The most distinctive residue at this site was a target arginine on a strand, where all three binding loops of the starting nanobody met. The target was an S1 RNA-binding domain-containing protein from an unclassified Streptomyces, possibly just one domain of it. All structures and binding outcomes here were computed, with no experiment behind them.

Target: MVGQKLLGQVTKLVPIGVFVEVADGIEGLVPLRELAPRRGEPSDIVHVGDAVTVVVTEVSRERRRLALSLRQGFS

Starting nanobody: QVQLVESGGGLVQAGGSLRLSCAASGRIDDDDAMGWFRQAPGKEREFVAVVILIFDSTDYAHSVKGRFTISRDNAKNTVYLQMNSLKPEDTAVYYCAVIRLWRGDVSIRYWGQGTQVTVSS

Predicted starting complex, target first:
Amino acid sequence: MVGQKLLGQVTKLVPIGVFVEVADGIEGLVPLRELAPRRGEPSDIVHVGDAVTVVVTEVSRERRRLALSLRQGFS
Amino acid sequence: QVQLVESGGGLVQAGGSLRLSCAASGRIDDDDAMGWFRQAPGKEREFVAVVILIFDSTDYAHSVKGRFTISRDNAKNTVYLQMNSLKPEDTAVYYCAVIRLWRGDVSIRYWGQGTQVTVSS
């Protein structure tokens, strides 16, 4: 799953990043550093409801948490 | 109930450095994040730095990236903010926070009382 490219939908913008739902009930966090290459606040880059391609960067299976990259999804 | 106590603030000249500490009175769930926010007079409280505990990863507001470093004690009850190359615009009350990230709303579980940082030109 790490390195997997997924299509997801932006669900929430917060100061520390962007949440993206990649499957029903499966949400991951794109941290600020992984929103690049564009600079700016999360709201300058994406909007709630946007379809985005992301790459899974970390998984905590016990906690059912994903870290995601929008930056890597551009390739 | 966890209490957060910040220390290390003060007056410093532009270009200088300060190191803030935040001691938590109890255990912090690894499913949370710990971080720093700041509030300048007349402005809203803004994000500065965070460590996401479950992944042990750090992130920064663009305005402080490369100048500030967040770190934590291996015991995981204390976080630090090393602030280098300080600028007058870094003047603010700095707050430590424990942040709920998952399952519903992102919210602050606990705020510290704040520590004043003043950077003179």

Numbering runs sequentially along each chain, without an antibody scheme. That arginine, R65, paired with binder D31 and lay against I54, F55 and W102. The target also offered a hydrophobic patch of V14, I16, F19 and L29, with basic K12 and R33 nearby. Each round changed the incumbent, the best binder so far, and was compared with it.

## Round 1

I54→P with S57→T made binding less likely, by the model. In CDR2, I54 had rested on target S60, R63 and R65, while S57 only grazed R33. The variant could not be placed reliably, perhaps because proline distorted the loop.

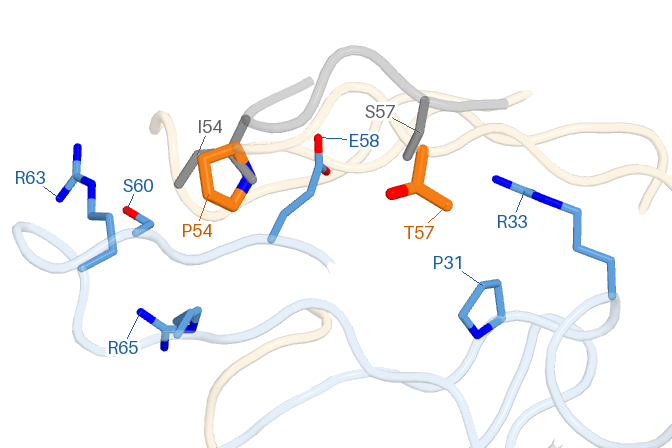
I54→P and S57→T near target R33, S60, R63 and R65, with old side chains gray, new ones orange and target residues blue. Throughout, dashed lines are the polar contacts of just the one model drawn; some don't hold up in repeat predictions, and the text doesn't count them.

## Round 2

L101→M left the predicted chance of binding about level. This CDR3 leucine touched target I16, and methionine reached F19 too. A flexible hydrophobic substitute seemed tolerated, but it was not kept.

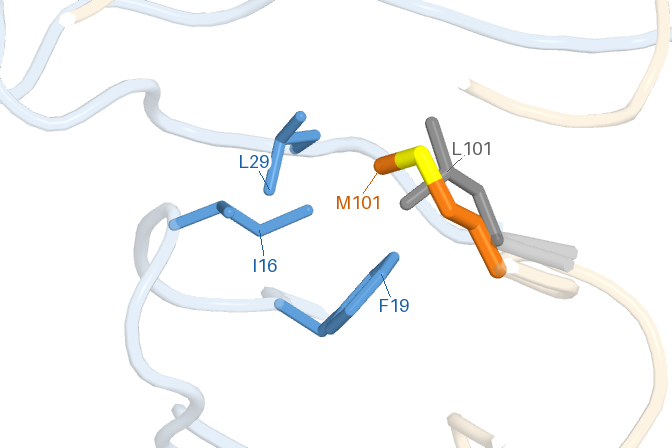
L101→M beside target I16, F19 and L29.

## Round 3

With D31→G and I54→R, the model found binding far less likely and gave no dependable pose. The pair removed CDR1's salt bridge to target R65 and added positive charge where I54 had faced R63 and R65. Either could have hurt.

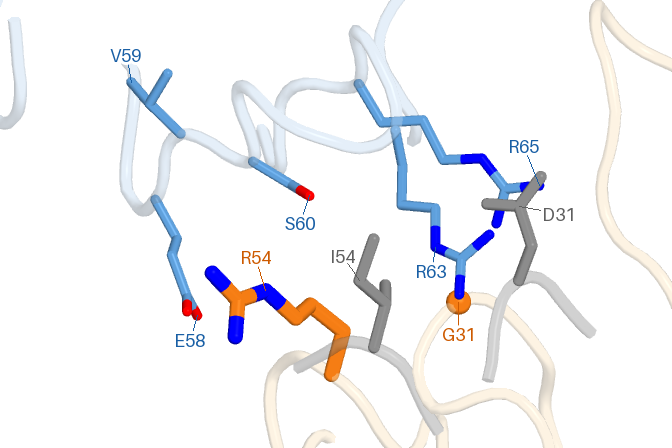
D31→G and I54→R near target S60, R63 and R65.

## Round 4

F55→Y with L101→Y was far less likely to bind, by the model. CDR2's F55 had nestled against target E58 to S60 and R65 to A67, and L101 against I16. Added hydroxyls may have crowded these places, though the pose was too uncertain to tell.

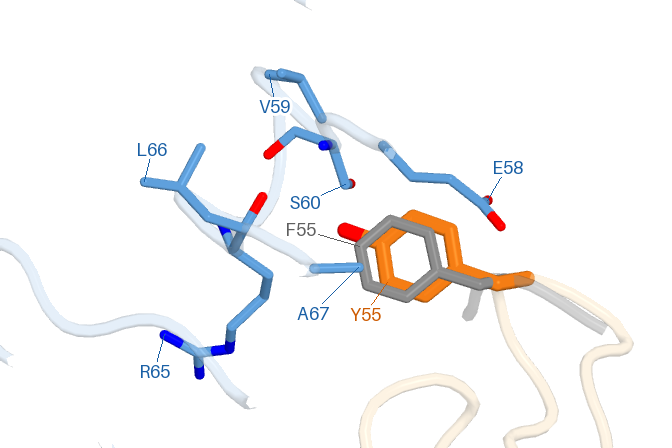
F55→Y, laid onto the earlier design's pose, among target E58, R65, L66 and A67.

## Round 5

Pairing F55→Y with L101→F also cut the modelled chance of binding sharply, leaving no reliable pose. Omitting the hydroxyl at binder position 101, by target I16, brought no rescue.

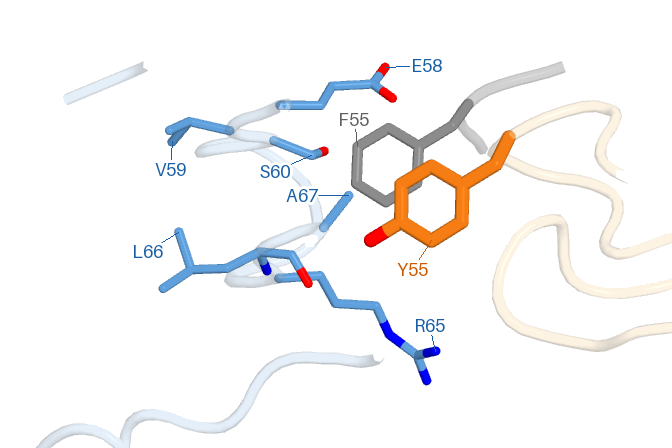
F55→Y among target E58, S60, R65 and A67.

## Round 6

G104→E made no real difference to predicted binding. The CDR3 glycine's backbone hydrogen bond to target K12 passed to binder R103, and the glutamate only brushed the lysine. No salt bridge formed, and G104 stayed.

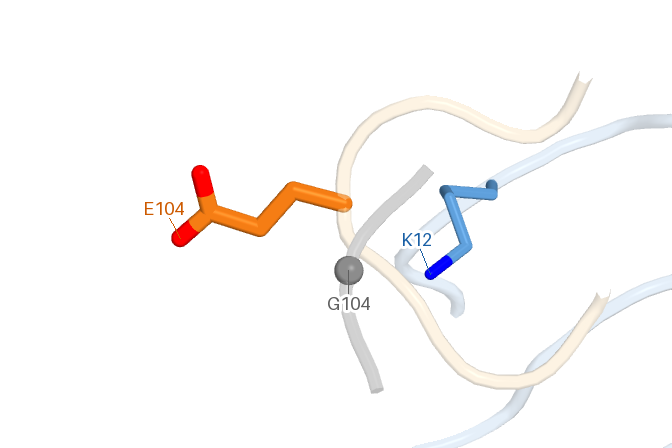
G104→E near target K12.

## Round 7

D59→V plus W102→E was less likely to bind, by the model, and its placement was uncertain. CDR2's D59 had hydrogen-bonded to the backbone of target L32 and R33 and formed a salt bridge with R33, which valine cannot do. Glutamate was probably a poor replacement for CDR3's W102, which had covered target F19, G28, L29 and R65.

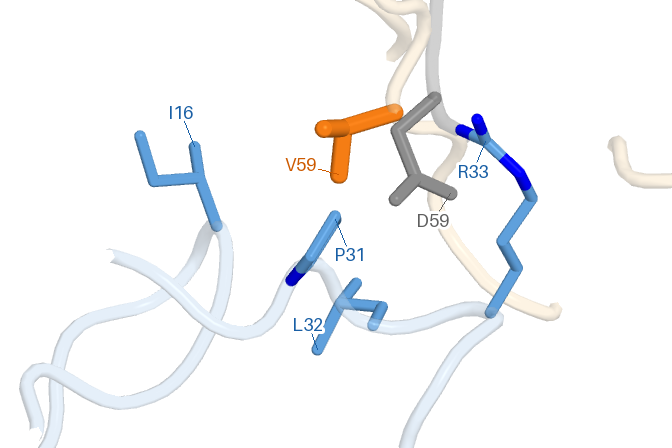
D59→V beside target L32 and R33.

## Round 8

L101→F alone lowered the modelled likelihood of binding. Leucine's contact with target I16 gave way to an unsettled pose, suggesting that a rigid ring fitted worse than a flexible chain.

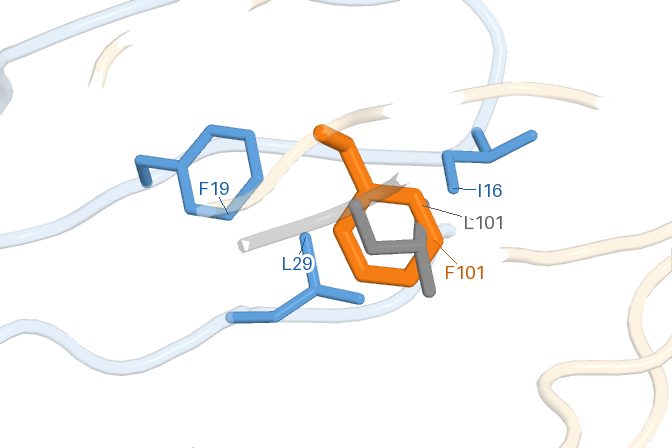
L101→F near target I16, F19 and L29.

## Round 9

V106→P with S107→G was more likely to bind, by the model, and became the incumbent. In CDR3, valine had lain on target V14 and F19, whereas proline lay on K12 and F19. S107 had made no steady contact, and glycine skimmed V14. Binder I99 gained target I16, while W102 lost G28. The pair may have reshaped the loop to suit the patch, but neither was tried alone.

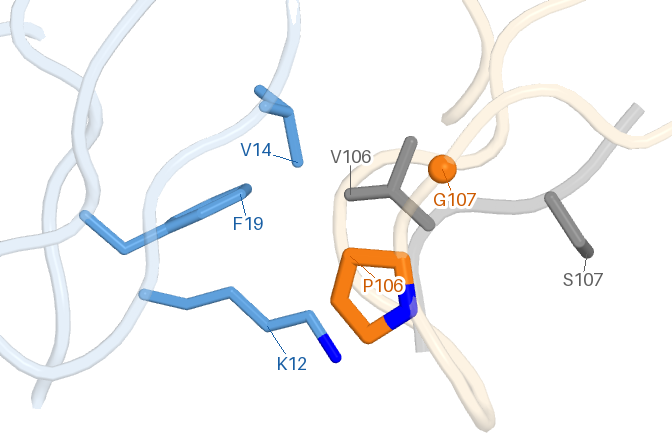
V106→P and S107→G near target K12, V14 and F19.

## Round 10

D30→T with L101→F made predicted binding less likely. Either residue at CDR1 position 30 only grazed target R63. Phenylalanine added target L29 to leucine's I16 and F19, and binder W102 regained G28. These gains did not explain the decline, which echoed round 8.

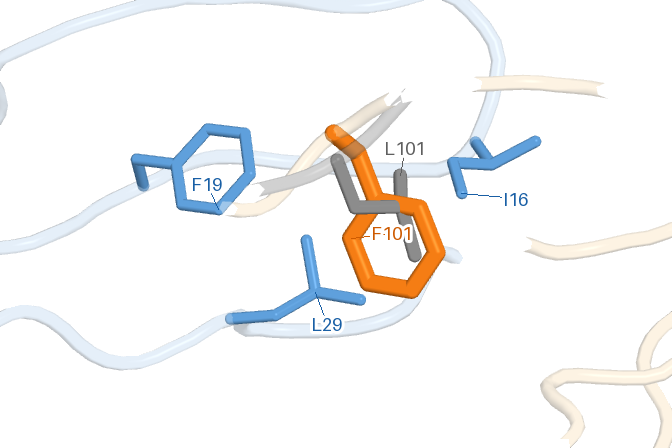
L101→F against target I16, F19 and L29.

## Round 11

G104→A raised the likelihood of binding, by the model, and was carried forward. Glycine by then had no steady contact, and alanine hardly reached target K12. However, binder W102 gained a hydrogen bond to target E27's backbone, and P106 met V14. The small methyl group may have steadied CDR3.

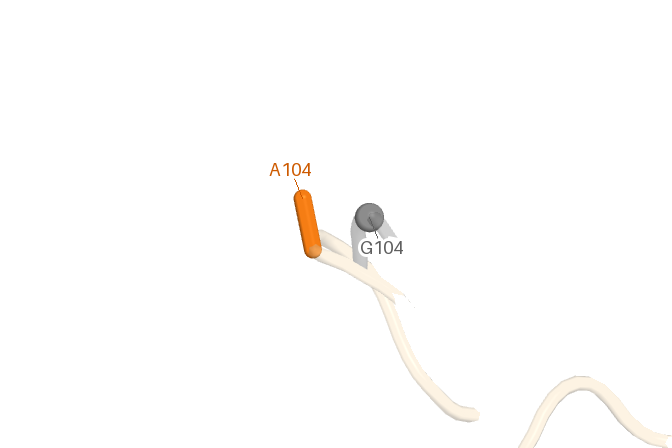
G104→A, with no target residue close enough to be drawn.

## Round 12

The model rated L101→A with G107→L far less likely to bind. L101 had covered target I16, F19 and L29, but alanine just skimmed K12 and F19, probably leaving a gap. L107 packed on target V14, which glycine had only grazed. Binder D29 and D31 also lost their salt bridges to target R63, and I54 left S60.

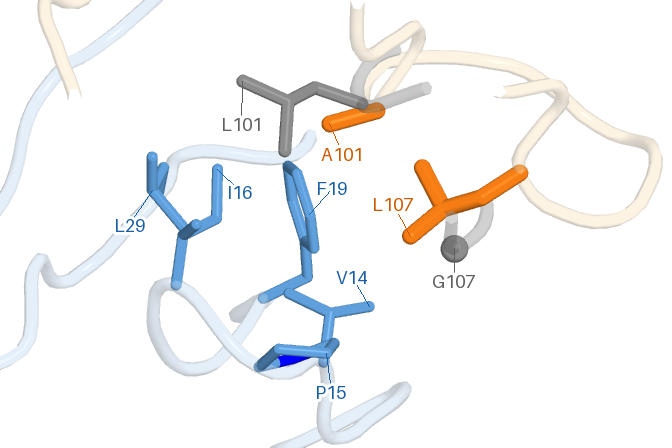
L101→A and G107→L near target V14, I16, F19 and L29.

## Round 13

After V50→N and F55→I, predicted binding was much less likely, with no trustworthy pose. CDR2's V50 had touched target I16, a poor partner for a polar amide. Isoleucine may also have failed to fill the ring's place by target R65, L66 and A67.

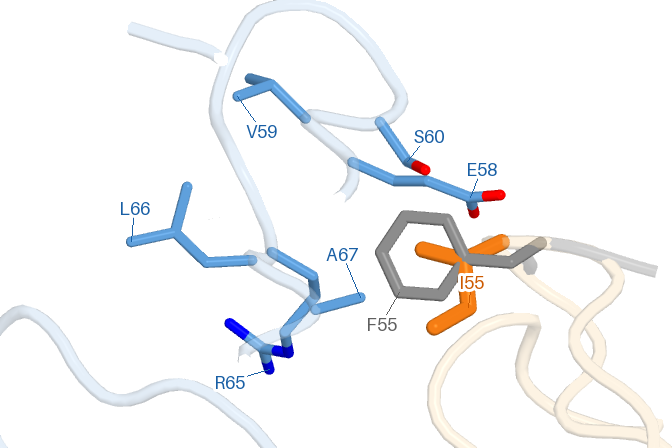
F55→I among target E58, R65, L66 and A67.

## Round 14

I54→Q with R103→E was more likely to bind, by the model, and took over as incumbent. Isoleucine had merely packed on target S60, R63 and R65, whereas glutamine hydrogen-bonded to S60 and R65 and still lay against both arginines. R103 had grazed target K12, and E103 made a backbone hydrogen bond to it.

Binder W102 regained target G28, although D29 lost its bridge to R63, F55 left S60 and L101 left L29. Both changes plausibly suited this polar, positive surface, but their shares could not be separated.

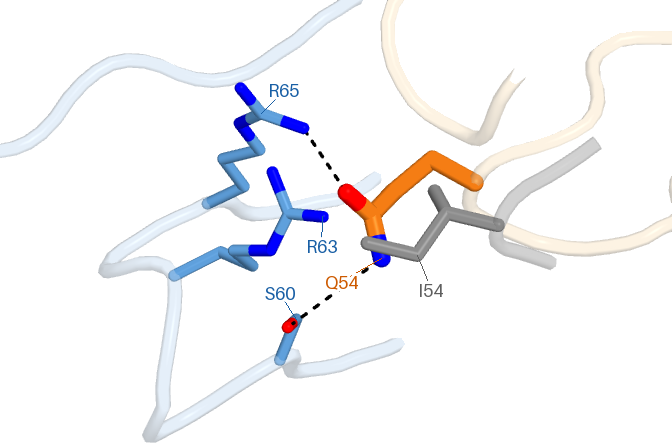
I54→Q beside target S60, R63 and R65.

## Round 15

W102→F reduced the modelled chance of binding. The smaller ring kept target F19, L29 and R65 but lost G28. Binder Q54 gained packing on target S60 but lost its hydrogen bond to R65, and E103 lost its bond to K12. Tryptophan's breadth apparently helped position other binder residues.

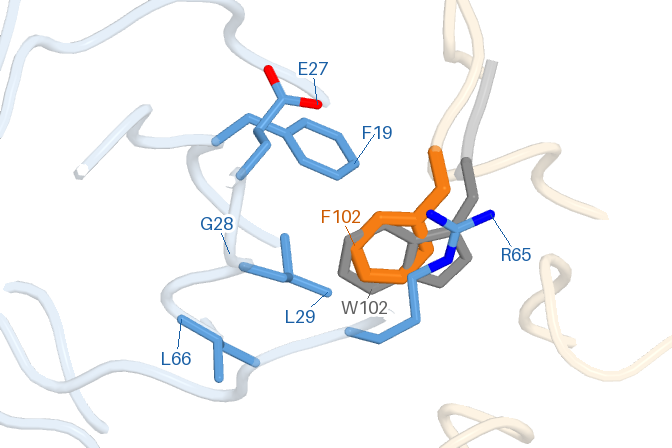
W102→F among target F19, G28, L29 and R65.

## Round 16

D59→G together with W102→F was far less likely to bind, by the model, and lacked a dependable pose. The drop exceeded that for W102→F alone, suggesting that the aspartate's bonds to target L32 and R33 anchored the binder.

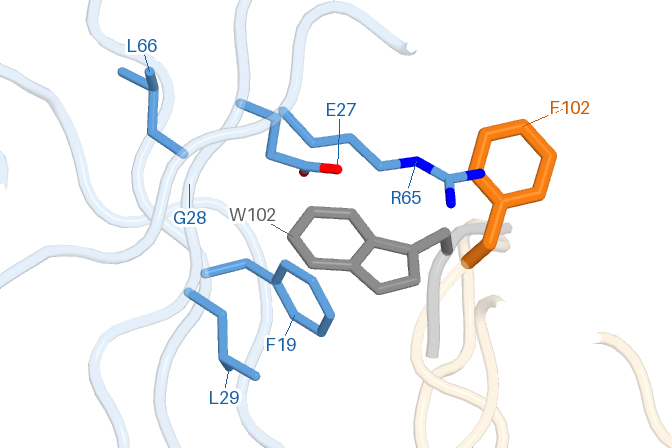
W102→F, laid onto the earlier design's pose, near target F19, L29 and R65.

## Round 17

D31→E with E103→D made binding far less likely, by the model. D31 had bridged target R63 and R65, but the longer glutamate held only R65. D103 merely brushed target K12, without the backbone hydrogen bond. Both charges were preserved, so geometry probably mattered.

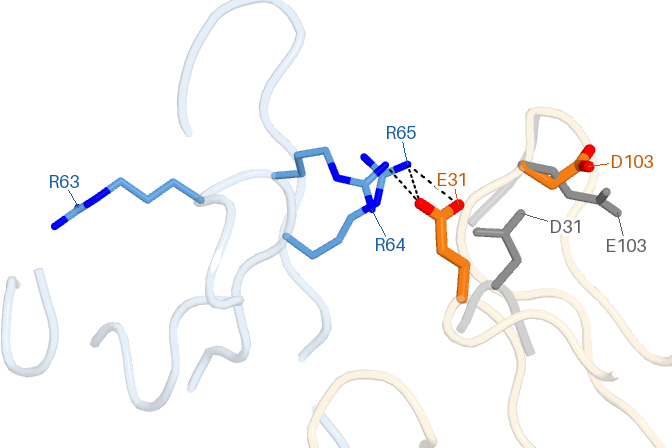
D31→E and E103→D, shown with target R63, R64 and R65.

## Round 18

L101→Y alone sent the predicted likelihood of binding far down, and the pose became unreliable. Leucine had sat on target I16 and F19, where a bulky ring with a polar tip presumably fitted badly.

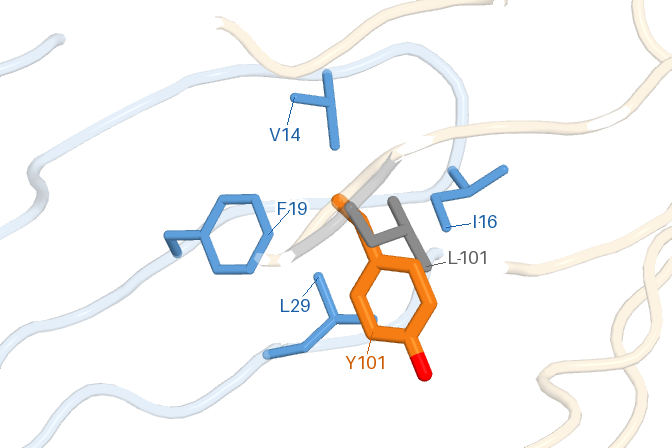
L101→Y near target V14, I16, F19 and L29.

## What the target wanted

The best design came from round 14 and carried I54→Q, R103→E, G104→A, V106→P and S107→G. By the model, it was far more likely to bind than the start, and its interface was predicted with confidence.

Final nanobody: QVQLVESGGGLVQAGGSLRLSCAASGRIDDDDAMGWFRQAPGKEREFVAVVILQFDSTDYAHSVKGRFTISRDNAKNTVYLQMNSLKPEDTAVYYCAVIRLWEADPGIRYWGQGTQVTVSS

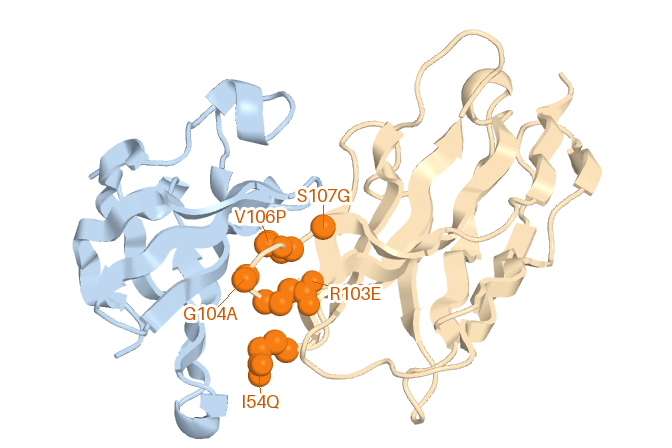
The final complex, with the target pale blue, the binder pale orange and side chains that differ from the start as orange spheres.

At the target's basic residues, the predictions favored acidic or polar partners of suitable length: binder D31 for R63 and R65, D59 for R33, and Q54 for S60 and R65. They also favored E103 near target K12, although that change was only tested in a pair.

For packing, they favored binder W102 across target F19, G28, L29 and R65, F55 by L66 and A67, and a medium-sized, flexible hydrophobe at 101. Binder F47, V50 and I52 helped cover target I16. Small A104 and the P106–G107 pair appeared to shape CDR3 usefully.

The clearest things to avoid were aromatics at binder position 101, a smaller ring at 102 and loss of D59. Replacing F55, V50 or D31, shrinking L101, or putting proline or arginine at 54 also fared badly in the model, though always alongside another change.